Researcher: What are we starting from, and how does it sit?

Modeller: A nanobody against a triphosphate tunnel metalloenzyme. Every structure and effect here is a prediction, with no binding measurements behind it.

Researcher: The target sequence is MGKEIERRFKLDGIPEGVDTVRFKLINQQFIVTGFEEVRVRKTVSGAIIKYNLTIKRGKGLERKETEVPITEQTYNRLVELSQHEPLEKVRYEVELENGKIAEIDRFFHDTSLVVVEVEFKTVEEAEQFKPPIWFGEEITRKSQYNSVDLWKSINGQGDQNNDIN

The starting nanobody, numbered sequentially, is QVQLQESGGGLEQPGGSLRLSCATSGVDVSKVVIGWYRQAPGKQRELVATFLRKGIIHYADFVEGRFTISRDNAKNTVYLQMNGLRPEDTAVYYCHALTGFSTPATAEHYWGQGTQVTVSS

Backbone model:
């Protein structure tokens, strides 16, 4: 239904001056992981708790995405089917000098892994974006840092020998 | 039933210290998001400090290194050590817990009754 155009970079940690008071806690579980990814997400932001189902297709800079709200009950039922460890992170938002909002994620399975994402309306805008100097290595096209692949790495040691099912 | 009970508030001088305690029951402080919020008269409730997960602790910017959050898992109690108190720290301080985040269970917010901290001007 829509498109997602984003660039992603590594960071050495949460930058000083980031407003950590307005954080989001995100818990994600993957239901389908092939060419089409199906994911459910619980997001806690202050007193608000949201549940979403997301379908993504494609790779790299531009991906097709469909996202719909789901009930807590539907989320819980889908997560119970998985029996895998979820991908969990804390998310912060920071406004860049160009007015765009960057999302900074710190992952709980590897607290040294910090990633910043910036979303764009067009591929041209994304290609013209000049990252701030505090952005590290660009990882936009490095599949090992895709959320589904991070989730597989947490669960792959348990799933790789096929005895788990 | 989750219950949170704060204590340790009181009246202090600028530069003074207080230690707040949050005794909990019905929850394991090592497995939940738990920490402290405050609300001054006429203001919105704001985060002071909280444990997230995996040893990650967040402090609000206004803390400026003056406060330290800690917990005693055996006593199921969370603490806020407040040093270098200022008149603008005057507020009701609330213990807050979020359960159910890391499981398929319902995520729920819980709040204590609050303890008053007053720093004279």
């Amino acid at each position: 239904m829509g498109k997602e155009i984003e660039r992603r970079f590594k960071l050495d940690g949460i930058p000083e001056g980031v407003d950590t008071v307005r954080f989001k806690l995100i818990n994600q579980q993957f239901i389908v992981t092939g060419f089409e990814e199906v994911r459910v997400r619980k997001t806690v932001s202050g007193a608000i708790i949201k549940y979403n189902l997301t379908i993504k297709r494609g790779k790299g800079l531009e991906r097709k995405e469909t996202e719909v709200p789901i009930t807590e009950q539907t989320y819980n039922r889908l997560v119970e089917l998985s029996q895998h460890e979820p991908l969990e992170k804390v998310r912060y938002e920071v406004e860049l000098e160009n007015g765009k909002i960057a999302e900074i994620d710190r992952f709980f399975h590897d607290t040294s892994l910090v990633v910043v994402e910036v979303e764009f309306k067009t591929v041209e805008e994304a290609e013209q974006f000049k990252p701030p100097i505090w952005f590290g290595e660009e990882i936009t096209r490095k599949s090992q840092y895709n959320s589904v692949d991070l989730w597989k790495s947490i669960n792959g040691q348990g799933d790789q020998n096929n005895d788990i099912n | 039933q989750v219950q949170l009970q704060e204590s340790g508030g009181g009246l202090e001088q600028p530069g003074g210290s207080l230690r707040l305690s949050c005794a909990t029951s019905g929850v394991d402080v090592s497995k939940v998001v738990i920490g402290w919020y405050r609300q001054a008269p006429g203001k919105q409730r704001e985060l002071v400090a909280t444990f997230l997960r995996k040893g990650i602790i967040h402090y609000a910017d206004f803390v400026e290194g003056r406060f330290t959050i800690s917990r005693d898992n055996a006593k199921n109690t969370v603490y806020l050590q407040m040093n270098g108190l200022r008149p603008e720290d005057t507020a009701v301080y609330y213990c807050h817990a979020l359960t159910g985040f890391s499981t398929p269970a319902t995520a729920e917010h819980y709040w204590g009754q609050g303890t008053q901290v007053t720093v004279s001007s």

Modeller: Its CDR2 covers the target's strand residues L25, V90 and Y92 and loop residues F23 and F108. CDR3 makes backbone hydrogen bonds to target N27 and K42 and reaches helical E72 and N76.

Researcher: What about binder mutations I to W at position 56, F to L at 101 and A to S at 107?

Modeller: That design ranks far lower than the start, with no reliable pose. In CDR2, I56 originally rests on target R106, F108 and T111. In CDR3, F101 lies against target L25, I26, N27 and E88, while A107 contributes little. Tryptophan may crowd its site or leucine underfill its own, but the effects are inseparable.

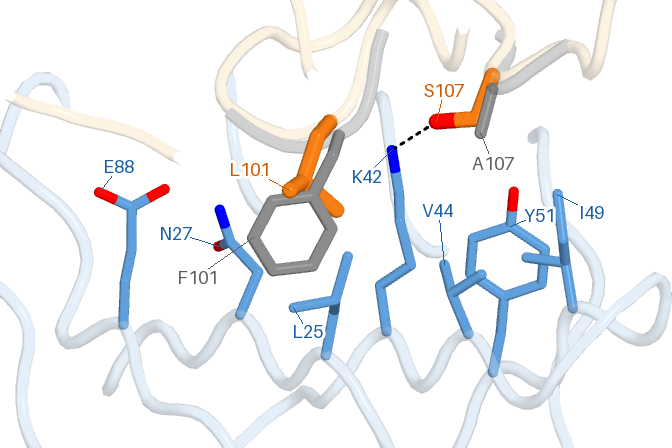
F to L at 101 and A to S at 107 near target L25, N27 and I49, with old side chains gray, new ones orange and target residues blue. These views use one predicted model apiece and draw its polar contacts as dashes; the discussion ignores those that don't recur across predictions.

Researcher: And K to G at 54 with Y to I at 59?

Modeller: Predicted binding is stronger, making this the reference. Both CDR2 positions lose contact: G54 only grazes target F108, which lysine leaned on, and I59 lacks tyrosine's steady backbone hydrogen bond to target T20. The contacts don't explain the gain.

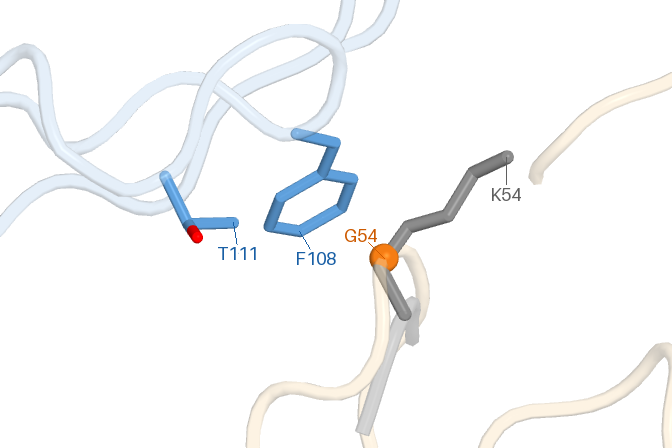
K to G at 54 beside target F108 and T111.

Researcher: H to N at 58?

Modeller: It scores above the reference and replaces it. Asparagine gives up histidine's packing on target F23, keeps the hydrogen bond to target Y92 and adds one to the target's T20 backbone. The smaller side chain may fit this spot more easily.

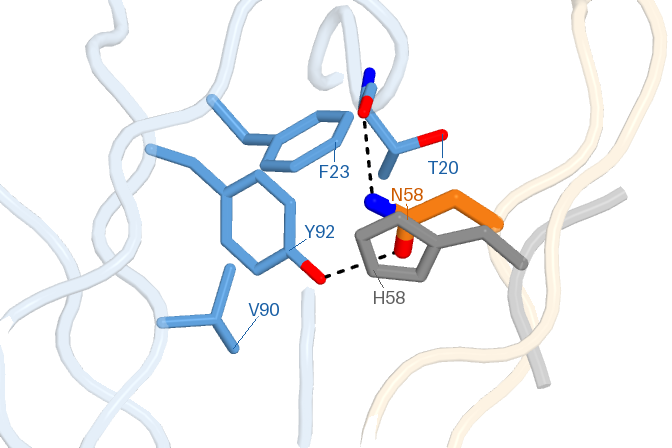
H to N at 58 among target T20, F23 and Y92.

Researcher: R to I at 53, I to F at 56 and T to D at 103?

Modeller: The design ranks far lower and has no dependable pose. Isoleucine cannot form R53's salt bridge with target E88, phenylalanine enlarges position 56, and aspartate adds charge where CDR3's backbone bonds to target K42. Any could be responsible.

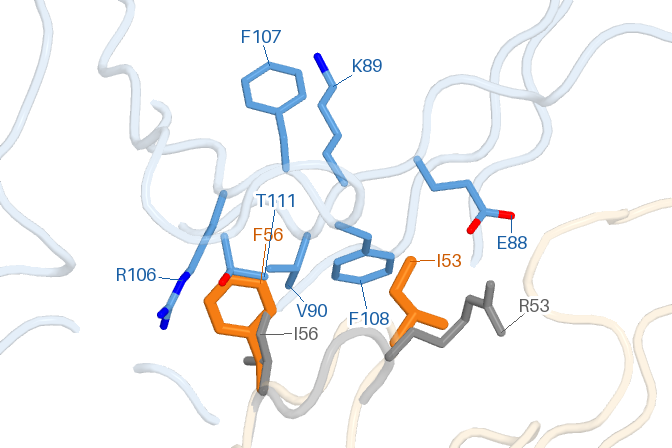
R to I at 53 and I to F at 56, overlaid on the earlier pose near target E88, R106 and F108.

Researcher: L to I at 52 with A to Y at 105?

Modeller: Predicted binding is weaker. I52 still touches target F23, L25 and V90, and Y105 keeps the backbone bond to target K42. Elsewhere, binder V33 leaves target L25 and binder P104 leaves target E80, suggesting a shift in fit.

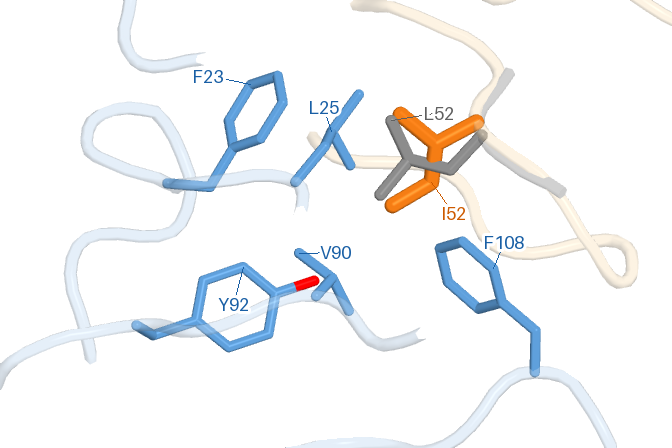
L to I at 52 against target F23, L25 and V90.

Researcher: I to V at 59, G to V at 100 and A to G at 107?

Modeller: These are predicted to diminish binding greatly. Position 59 stays peripheral, and G107 loses alanine's contact with target I49. V100 presses against target L25, K42 and V44 but loses glycine's backbone bond to K42. Binder F101 and S102 also lose hydrogen bonds, so valine may displace the loop. Binder E108 gains a salt bridge to target K42 but approaches the like-charged target E72.

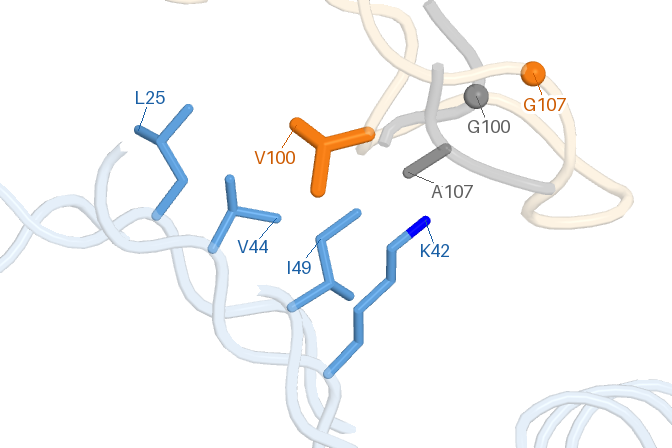
G to V at 100 and A to G at 107 near target L25, K42, V44 and I49.

Researcher: G to P at 100 with A to P at 107?

Modeller: It scores far below the reference, without a credible pose. Proline restricts the backbone and has no amide hydrogen, either of which could upset G100's bond to target K42. The mutation at 107, beside target I49, could also contribute.

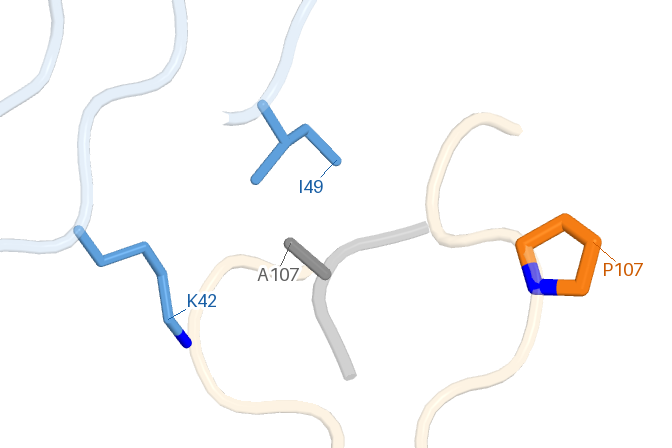
A to P at 107, overlaid on the earlier pose beside target K42 and I49.

Researcher: L to I at 98, G to S at 100 and P to V at 104?

Modeller: Predicted binding is much weaker, and the pose is uncertain. In the reference, L98 touches target V44, and P104 meets target V79 and E80. Even serine may be too large at 100, though it isn't isolated.

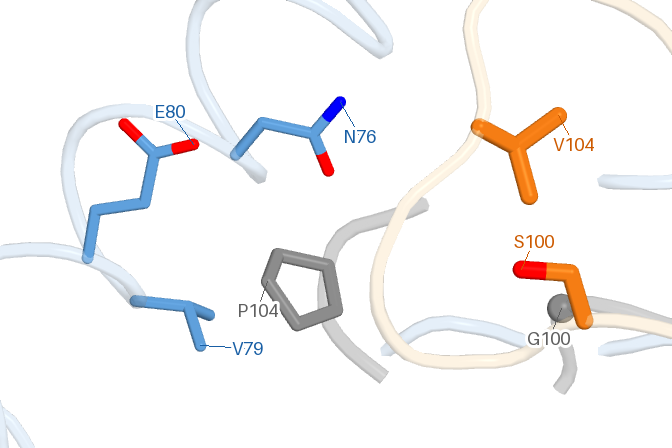
G to S at 100 and P to V at 104, overlaid on the earlier pose with target N76, V79 and E80.

Researcher: P to S at 104, T to S at 106 and A to P at 107?

Modeller: This design ranks higher and becomes the reference. The serines preserve the hydrogen bonds to target N76 and E72 while shedding some packing, and A105 loses its bond to target K42. P107 covers target K42 and V44 as well as I49, which may compensate. That points suspicion at position 100 in the double-proline design.

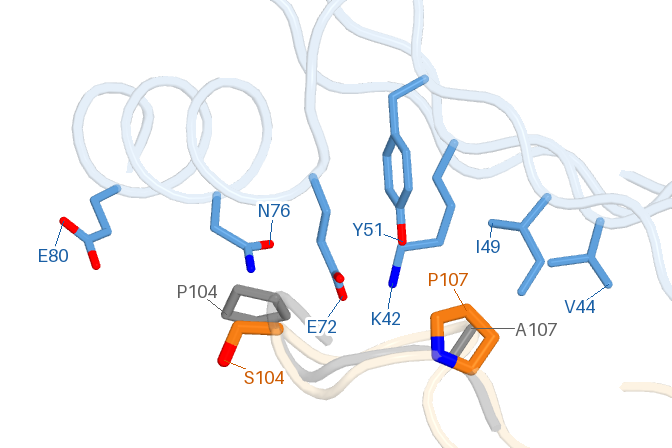
P to S at 104 and A to P at 107 near target K42, V44, I49 and N76.

Researcher: S to I at 102 with T to A at 103?

Modeller: The pair is predicted to diminish binding. Isoleucine cannot make serine's hydrogen bond to target E88. A103 loses its backbone bond to target K42, although I102 and A105 gain such bonds, and binder F101 leaves target F108. The loop apparently rearranges unfavorably.

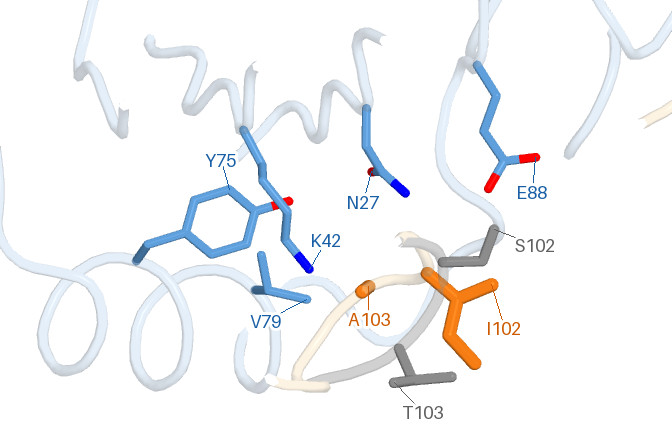
S to I at 102 and T to A at 103 near target K42 and E88.

Researcher: A to I at 105 with S to R at 106?

Modeller: It scores below the reference. R106 of the binder turns serine's hydrogen bond with target E72 into a salt bridge, but I105 makes little contact and binder L98 leaves target V44. An exposed charge pair may not repay that lost packing.

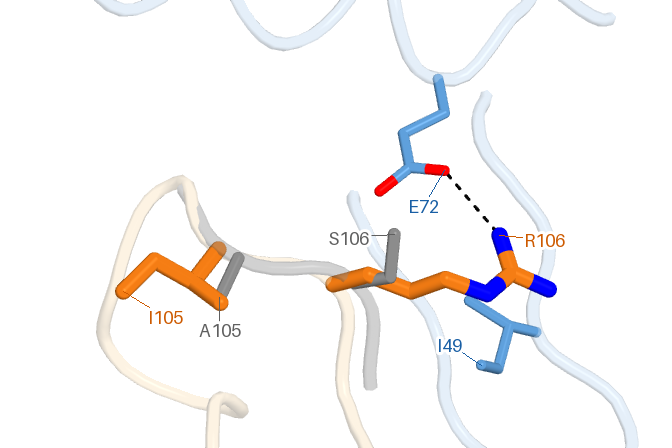
A to I at 105 and S to R at 106 near target I49 and E72.

Researcher: L to M at 98 with F to M at 101?

Modeller: That ranks lower. M98 still touches target V44. M101 reaches V44 too, but loses phenylalanine's contacts with target I26, E88 and F108 and its backbone bond to K42. A flexible chain probably covers this surface less well than a flat ring.

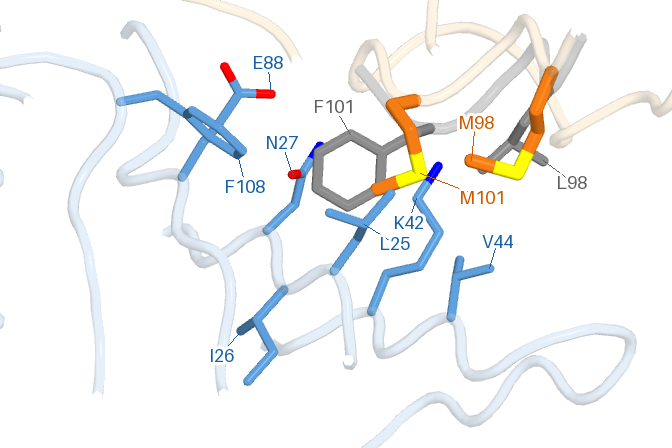
L to M at 98 and F to M at 101 among target L25, V44, E88 and F108.

Researcher: L to T at 52 with G to S at 100?

Modeller: Predicted binding is far weaker, with no trustworthy pose. Threonine is smaller and more polar than L52, which sits among hydrophobic target F23, L25, V90 and F108. Losing glycine at 100 could equally be the cause.

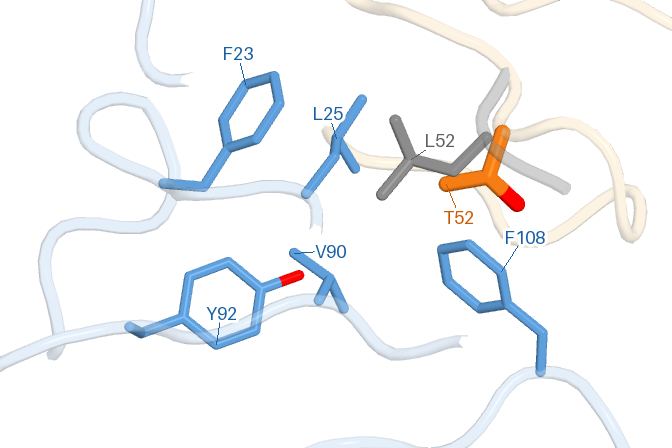
L to T at 52, overlaid on the earlier pose among target F23, L25, V90 and F108.

Researcher: V to I at 33 with S to M at 102?

Modeller: The design scores below the reference. In CDR1, I33 improves on valine's glancing contact with target L25, but M102 loses the hydrogen bond to target E88. Both replacements at 102 suggest that the hydroxyl matters.

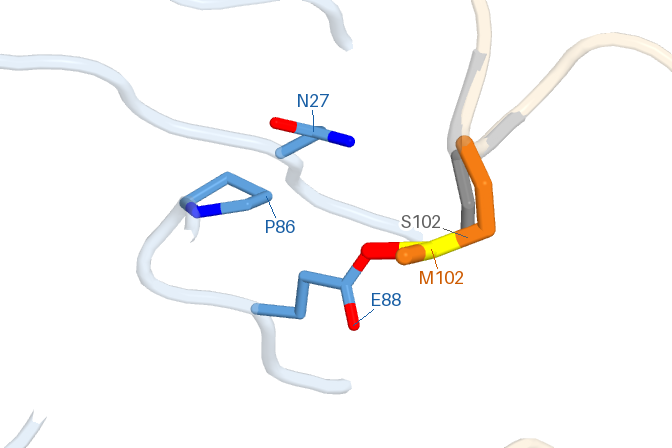
S to M at 102 near target N27 and E88.

Researcher: I to V at 56 with N to I at 58?

Modeller: Together they are predicted to boost binding, giving a new reference. V56 keeps its contacts with target R106, F108 and T111. I58 trades asparagine's hydrogen bonds for packing against target T20, V21, F23 and Y92, and binder I59 loses an intermittent backbone bond to T20. Covering this largely nonpolar patch plausibly outweighs those losses.

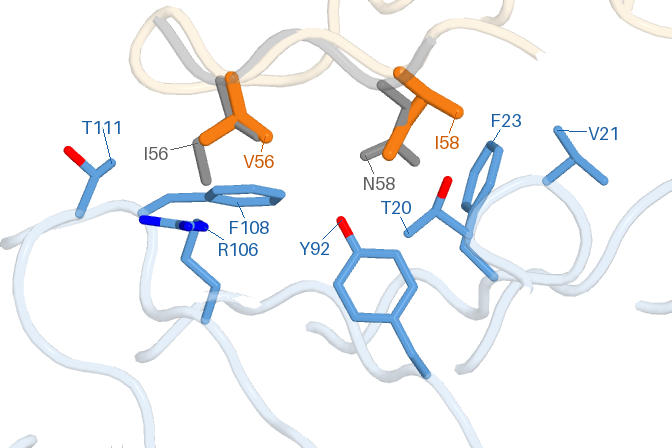
I to V at 56 and N to I at 58 near target V21, F23, Y92 and F108.

Researcher: Which design is best overall?

Modeller: That one, which ranks far higher than the start and has a confidently predicted interface. It carries G54, V56, I58, I59, S104, S106 and P107.

Its sequence is QVQLQESGGGLEQPGGSLRLSCATSGVDVSKVVIGWYRQAPGKQRELVATFLRGGVIIIADFVEGRFTISRDNAKNTVYLQMNGLRPEDTAVYYCHALTGFSTSASPEHYWGQGTQVTVSS

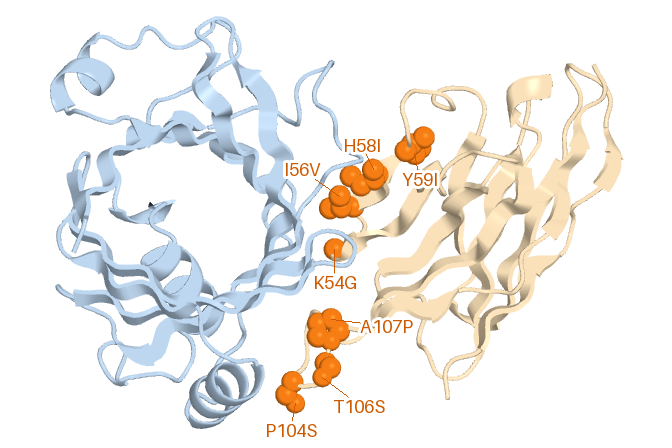
The final complex, with the target pale blue, the binder pale orange and mutated side chains as orange spheres.

Researcher: What does this target want from a binder?

Modeller: The predictions favor aliphatic CDR2 side chains, L52, V56 and I58, over the target's patch around F23, Y92 and F108, with binder R53 pairing with target E88. In CDR3 they favor glycine at 100 against target K42, phenylalanine at 101 over target L25, serines at 102 and 106 for target E88 and E72, and proline at 107 against target V44 and I49.

They argue against replacing G100, putting aromatics at 56 or hydrophobic residues at 102, and enlarging A105. Most of these preferences are inferred from combined mutations, so individual contributions remain uncertain.